The target was the small subunit of nitrite reductase (NAD(P)H) from Gammaproteobacteria.

Target sequence: MQRVCELSDLAPNSGVCALINNVQVAIFQLVDSKSQTSVYALSNWDPIGKANVMYRGLIGSISDEPVICSPLYKQHYSLVTGRCFESEEMHLSVYRCVVENQHVFVGLADAATFAA

Starting nanobody (VHH), numbered sequentially along the chain: EVQLVESGGGLVQAGGSLRLFCAASGFTFSEYLMAWLRQAPGKRREWVAYILPSGSAKYADSVRDRFTISRDNAKNTVSLQMNSLKPEDTAIYFCAARPATPRVNPRSDSGETHWGQGTQVTVSS

Co-folded model of the target and the binder:
């Protein structure tokens, strides 16, 4: 796990990009209706749009699953699993992301391979 | 402390059915996405189905309309009903758990995915 930033560096319901061991990682903070914060880390590379833009996407929800909408072609990726809703073959890598003492930590070792 | 224990695997003829179960303990089950993945010999582990805390389920194309994932948040169990089984479904099936909303809460959520030991499903002829 690598210390990336302060939690305060993340605006609510928005994303930032970080460079971790030459990997661009999009980090999102979501704040729910009870003011509880969740953080997610995914690849910033959009495999459909072929650009490092995912941090700029729109955060949303589809069938209670939190998603990020690509700013280029508007496809949706799950923030939890990385799967693309519009194309089964496409996905984002999902990284372990935790907050400890107001510091955001990201681990590039993929904790699960939910995509093919 | 965290445990996922799969059961229900076995040998079955093509066209048959099996139901897998996963019993979970050591975490707040109702806050976790639960999943089934499988690994055939010589192949990468692939996802099969997952289910959100709300009960919303998703399936890989290869199993859509044949498999049904369900969860019981009161009993901390997830199951996979597998119908119309094919020899291609032969694999070790793994239960997995990942926080659906990895909250800023240092006492209860490490952001880690948890895995079971797996249960063998073999579909003959």
């Amino acid at each position: 796990m690598q210390r990336v930033c302060e939690l305060s560096d993340l605006a609510p319901n928005s994303g930032v990009c970080a460079l971790i061991n030459n990997v661009q990682v999009a980090i999102f903070q979501l704040v729910d209706s009870k003011s509880q914060t969740s953080v997610y880390a995914l690849s910033n590379w959009d495999p459909i749009g072929k650009a490092n833009v995912m941090y700029r996407g729109l955060i949303g929800s589809i069938s209670d699953e939190p998603v990020i909408c690509s700013p280029l072609y508007k496809q949706h990726y799950s923030l939890v699993t990385g799967r693309c809703f519009e194309s089964e073959e496409m996905h984002l890598s999902v990284y372990r992301c935790v907050v400890e003492n107001q510091h955001v930590f990201v681990g590039l070792a993929d904790a699960a391979t939910f995509a093919a | 402390e965290v445990q996922l224990v799969e059961s229900g695997g076995g040998l079955v003829q093509a066209g048959g059915s099996l139901r897998l179960f996963c019993a979970a303990s050591g975490f707040t089950f109702s806050e976790y996405l639960m999943a089934w993945l499988r690994q055939a010999p010589g192949k990468r582990r692939e996802w099969v189905a997952y289910i959100l805390p709300s009960g919303s389920a998703k399936y890989a194309d290869s199993v859509r309309d044949r498999f049904t994932i369900s969860r019981d948040n009161a009993k901390n169990t997830v199951s996979l009903q597998m119908n119309s089984l094919k020899p291609e479904d032969t694999a070790i099936y793994f239960c997995a758990a990942r926080p659906a909303t990895p909250r800023v809460n240092p006492r209860s959520d490490s952001g880690e995915t948890h895995w079971g030991q797996g249960t063998q499903v073999t579909v003959s002829s």

Nothing was measured experimentally; all structures and binding effects were predicted by computation.

The binder with S54D was predicted to be a far weaker hit than the starting design, which served as the first template. Its CDR2 residue Ser54 had hydrogen-bonded to target Asp64, whereas the aspartate candidate could not be placed reliably on the target. Repulsion between two neighboring carboxylates was a plausible cause, and the substitution was dropped.

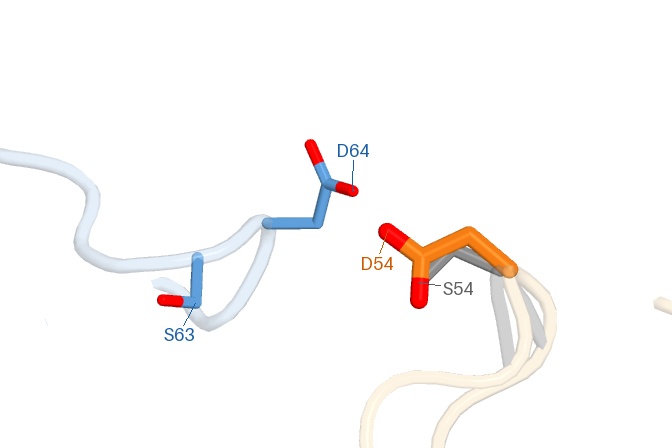
S54D overlaid on the template's pose near target Ser63 and Asp64, with the old side chain in gray, the new one in orange and target residues in blue. Dashes in these pictures mark polar contacts in a single prediction; a bond that most other predictions lack is treated as absent in the text.

Given S110R, the candidate was expected to roughly equal the template in binding. In CDR3, Ser110 had made a backbone hydrogen bond to target Arg96; arginine lost it and brought two positive charges together. New contacts elsewhere, including a main-chain bond between binder Asn105 and target Val99, may have compensated. The template was retained.

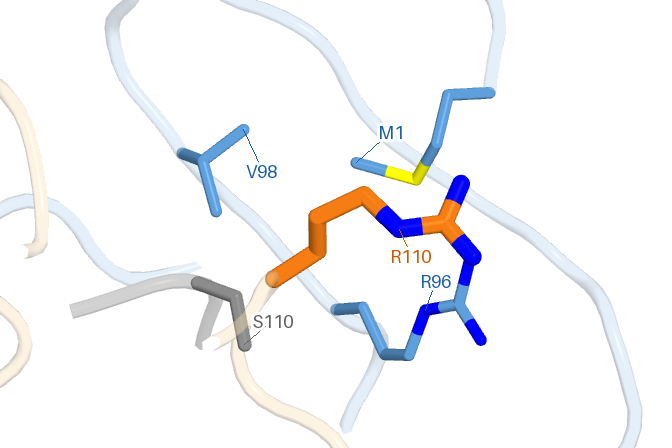
S110R with target Met1, Arg96 and Val98.

The modelled interaction between the target and the R103K+G111T candidate suffered. Arg103 in CDR3 had formed a salt bridge with target Asp32 and both hydrogen-bonded to and rested against target Gln36. Lysine kept only the hydrogen bond, while binder position 111 merely grazed the target before and after. The longer reach of arginine may have suited Asp32 better, although the two substitutions were not separated. Neither was kept.

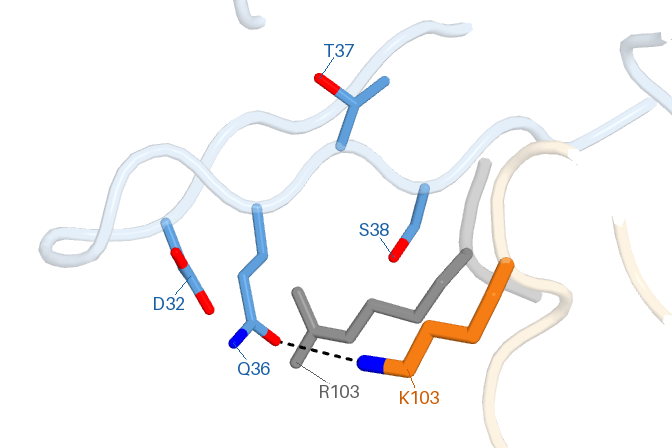
R103K with target Asp32, Gln36, Thr37 and Ser38.

With A96I in place, predicted binding was stronger than for the template. Neither alanine nor isoleucine at this position, at the base of CDR3, touched the target consistently, so direct contacts did not explain the gain. The larger side chain may have adjusted the binder's own packing: Tyr50 now met target Phe114, Val104 reached target Leu7, and Lys58 left target Arg83 for a salt bridge with Glu65. This candidate became the template.

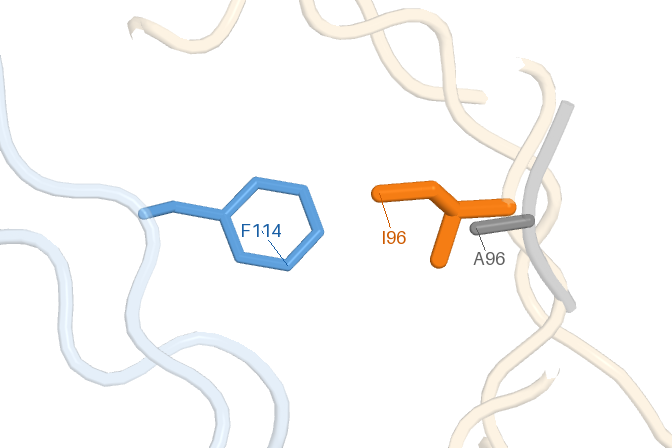
A96I with target Phe114.

The binder with K58R+D109S was computed to be a stronger hit than the template. In CDR2, position 58 exchanged its salt bridge to target Glu65 for a hydrogen bond to the backbone of Cys84 and packing against Phe85, both well suited to a flat guanidinium group. In CDR3, Asp109 had made no lasting contact, and serine only brushed target Val98. Binder Leu52 and Ser54 lost their contacts with target Asp64. Neither substitution could be credited alone, and both entered the template.

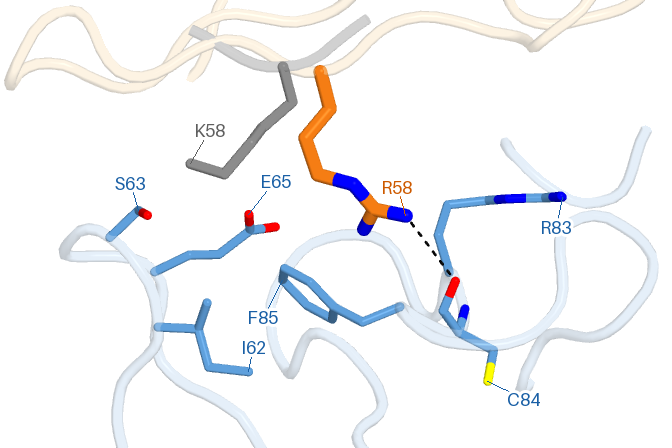
K58R with target Glu65, Arg83, Cys84 and Phe85 among the surrounding residues.

Given R98L, the candidate was expected to bind about as well as the template. Arg98 in CDR3 had lain against target Val80 and Phe114 and hydrogen-bonded to Thr113 and the Val80 backbone. Leucine preserved the packing without either bond, suggesting that nonpolar bulk supplied much of what this position contributed. Arg98 stayed in the template.

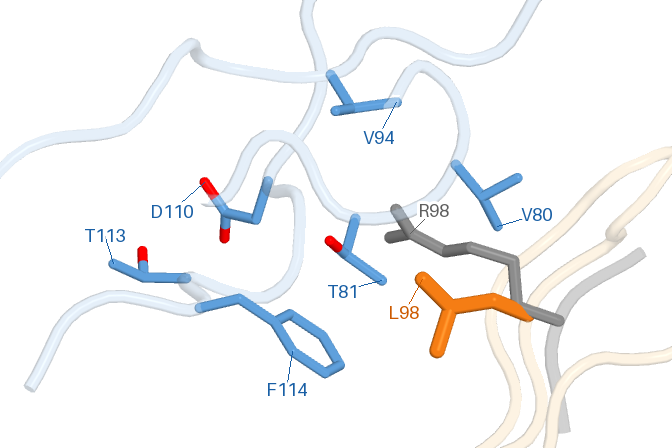
R98L with nearby target residues, including Val80, Thr113 and Phe114.

The predicted interaction between the target and the R98P candidate suffered greatly. Of the arginine's contacts, proline retained only that with target Phe114. Binder Ala100 also lost its backbone hydrogen bond to target Tyr40, and binder Glu112 came away from target Arg96, although Arg103 in the same loop gained a salt bridge to target Asp32. Proline, which restricts the backbone and lacks an amide hydrogen, probably distorted CDR3 as well as leaving target Val80 uncovered. It was not kept.

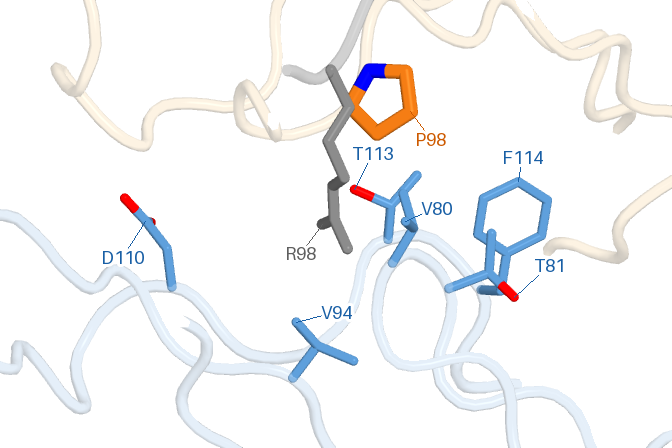
R98P with nearby target residues, including Val80, Val94 and Phe114.

With P106S in place, modelled binding was stronger than for the template. Pro106 in CDR3 had only skimmed target Val99, and serine made no persistent contact. The gains lay elsewhere: binder Ser54 recovered its hydrogen bond to target Asp64, while binder Arg103 and Ser109 settled against target Gln36 and Val98, respectively. Removing the ring may have let the loop seat more comfortably. The substitution was carried into the template.

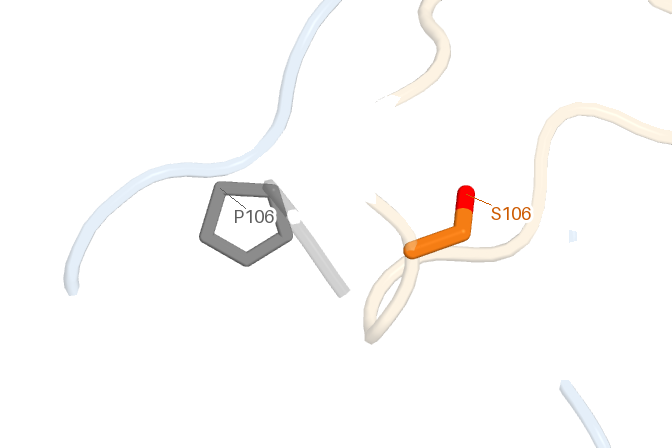
P106S with the previous binder overlaid on the new pose and no target residue near enough to draw.

The binder with S54G was predicted to be a hit comparable to the template. Glycine gave up the serine's hydrogen bond and packing with target Asp64 and made no stable contact of its own. That bond therefore seemed dispensable, which pointed to the added charge as the likelier problem with S54D. The template kept Ser54.

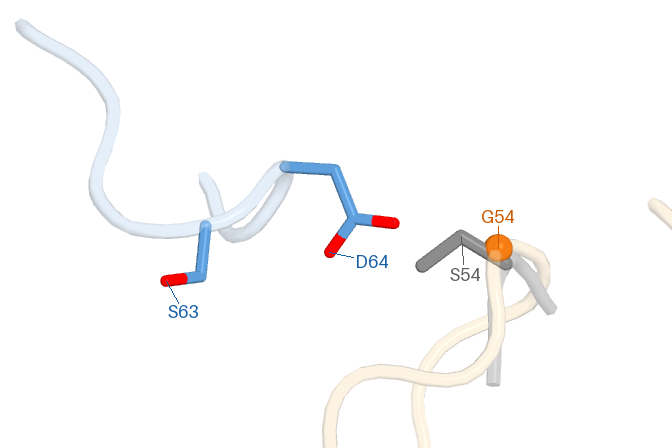
S54G with target Ser63 and Asp64.

Given R103N+E112Y, the candidate was expected to fall far short of the template in binding. Asn103 lost the arginine's salt bridge to target Asp32 and its packing with Gln36, and lay only loosely near target Cys97, Val98 and Val99. Further along CDR3, Tyr112 kept the glutamate's contact with target Arg96 and added one with target Asp110, while binder Ser110 no longer rested against Cys97. The result was consistent with a preference for arginine at 103, but the tyrosine could also have contributed. Both substitutions were discarded.

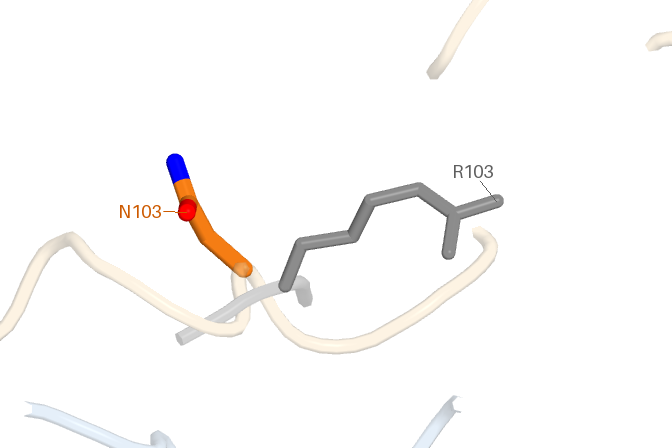
R103N with the template overlaid on the new pose and no target residue within drawing range.

The computed interaction between the target and the S110I+E112M candidate suffered severely. Binder Ser110 had by now been lying against target Cys97 and sharing a main-chain hydrogen bond with it, while binder Glu112 leaned on target Arg96. Both replacements made only glancing contact with this strand. A branched side chain may have obstructed backbone pairing, and methionine offered no charge to complement the arginine, but their effects could not be told apart. The template was unchanged.

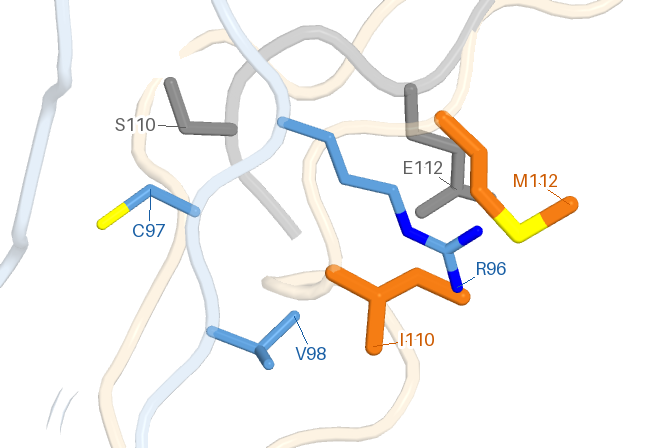
S110I+E112M with target Arg96, Cys97 and Val98, the template overlaid on the new pose.

With S110N in place, predicted binding was weaker than for the template. Asparagine traded the pairing with target Cys97 for a backbone hydrogen bond to Arg96. Binder Ser109 also lost touch with target Val98, as did binder Ser54 with target Asp64. A small residue seemed to suit the close approach to Cys97; the starting design lacked that pairing, which might explain why it had tolerated arginine. Ser110 was retained.

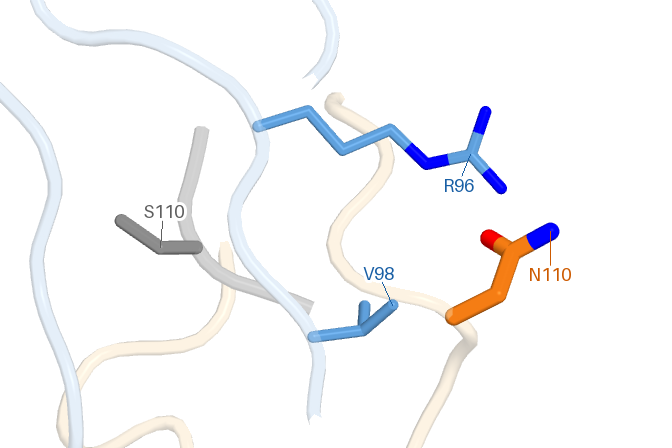
S110N with target Arg96 and Val98, the template overlaid on the new pose.

The binder with V104I+S109D was modelled as a weaker hit than the template. In CDR3, Ile104 kept the valine's main-chain bond to target Thr37 and its packing with Thr37 and Val99, but touched Val39 in place of Leu7. Binder Asp109 stayed against target Val98 and replaced the serine's hydrogen bond to target Arg96 with a salt bridge. The contacts gave no clear reason for the decline, though extra bulk at 104 or the cost of desolvating a carboxylate at 109 could have played a part. The pair was not adopted.

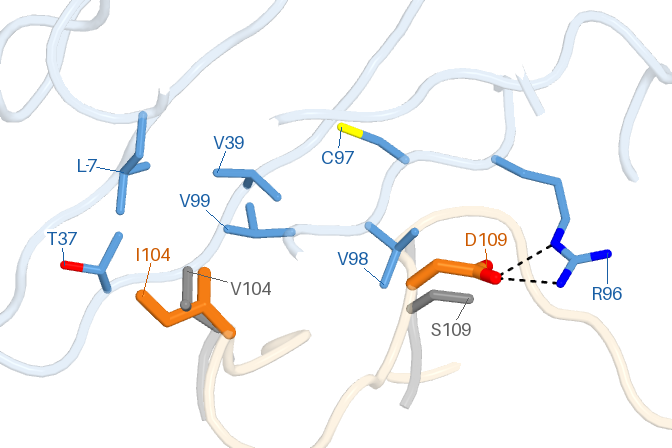
V104I+S109D with target residues including Leu7, Thr37, Val39, Arg96, Val98 and Val99.

Given R58N, the candidate was expected to approximately match the template in binding. Arg58 had engaged target Cys84 and Phe85, whereas the shorter asparagine hydrogen-bonded to target Glu65 and Arg83 and lay against the latter. An amide can both donate and accept hydrogen bonds, which probably made it a fair alternative beside these opposite charges. The template kept Arg58.

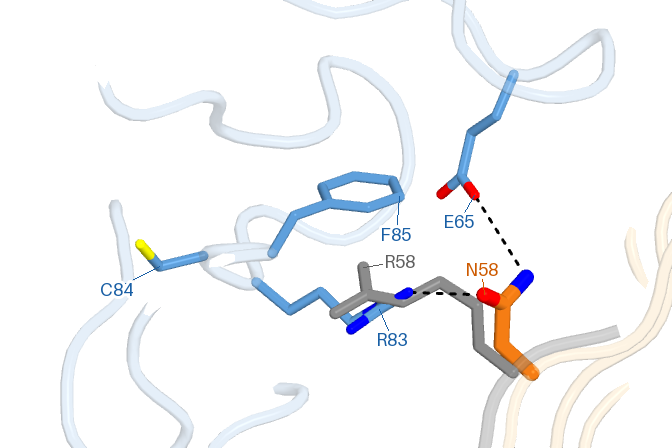
R58N with target Glu65, Arg83, Cys84 and Phe85.

The predicted interaction between the target and the Y50E+R58E candidate suffered heavily. In CDR2, Tyr50 had hydrogen-bonded to target Glu65 and fitted against Glu65, Thr81 and Phe114, while binder Arg58 reached target Cys84 and Phe85. With two glutamates, no dependable binding geometry emerged. Loss of the aromatic ring and added negative charge near Glu65 were likely causes, though neither substitution was tested alone. The pair was rejected.

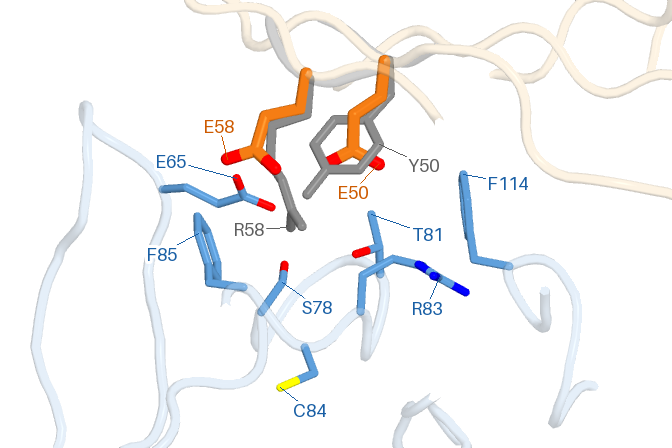
Y50E+R58E overlaid on the template's pose, with target residues including Glu65, Thr81, Arg83, Phe85 and Phe114.

The best candidate in the series carried A96I+K58R+P106S+D109S. It had a confidently modelled interface and was predicted to bind far better than the starting design.

Final sequence: EVQLVESGGGLVQAGGSLRLFCAASGFTFSEYLMAWLRQAPGKRREWVAYILPSGSARYADSVRDRFTISRDNAKNTVSLQMNSLKPEDTAIYFCIARPATPRVNSRSSSGETHWGQGTQVTVSS

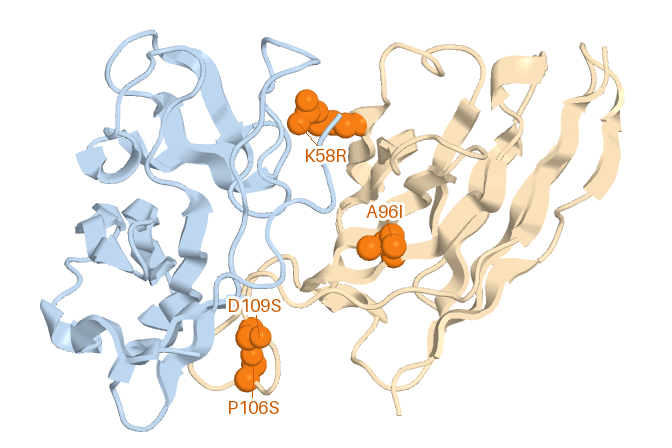
The final complex, with the target in pale blue, the binder in pale orange and side chains that differ from the start as orange spheres.

Overall, the predictions favored a binder that covered target Val80 and Phe114 with nonpolar surface, supplied here by Leu33, Ala35, Leu37, Tyr50 and either arginine or leucine at 98. In CDR2, they favored Tyr50 together with a hydrogen-bonding arginine or asparagine at 58, and a small neutral residue at 54. In CDR3, the preferred arrangement had Arg103 reaching target Asp32, Val104 pairing with the backbone of target Thr37, and Ser109, Ser110 and Glu112 following the target strand from Arg96 to Val98. Binder Ile96 and Ser106 were also favored, apparently through indirect effects.

The predictions disfavored acidic CDR2 residues facing target Asp64 and Glu65, proline at binder position 98, and larger residues at 110 once it paired with target Cys97. On the evidence of paired substitutions only, they also argued against shortening binder Arg103, enlarging Val104, placing aspartate at 109 or replacing Glu112 with a bulky uncharged residue.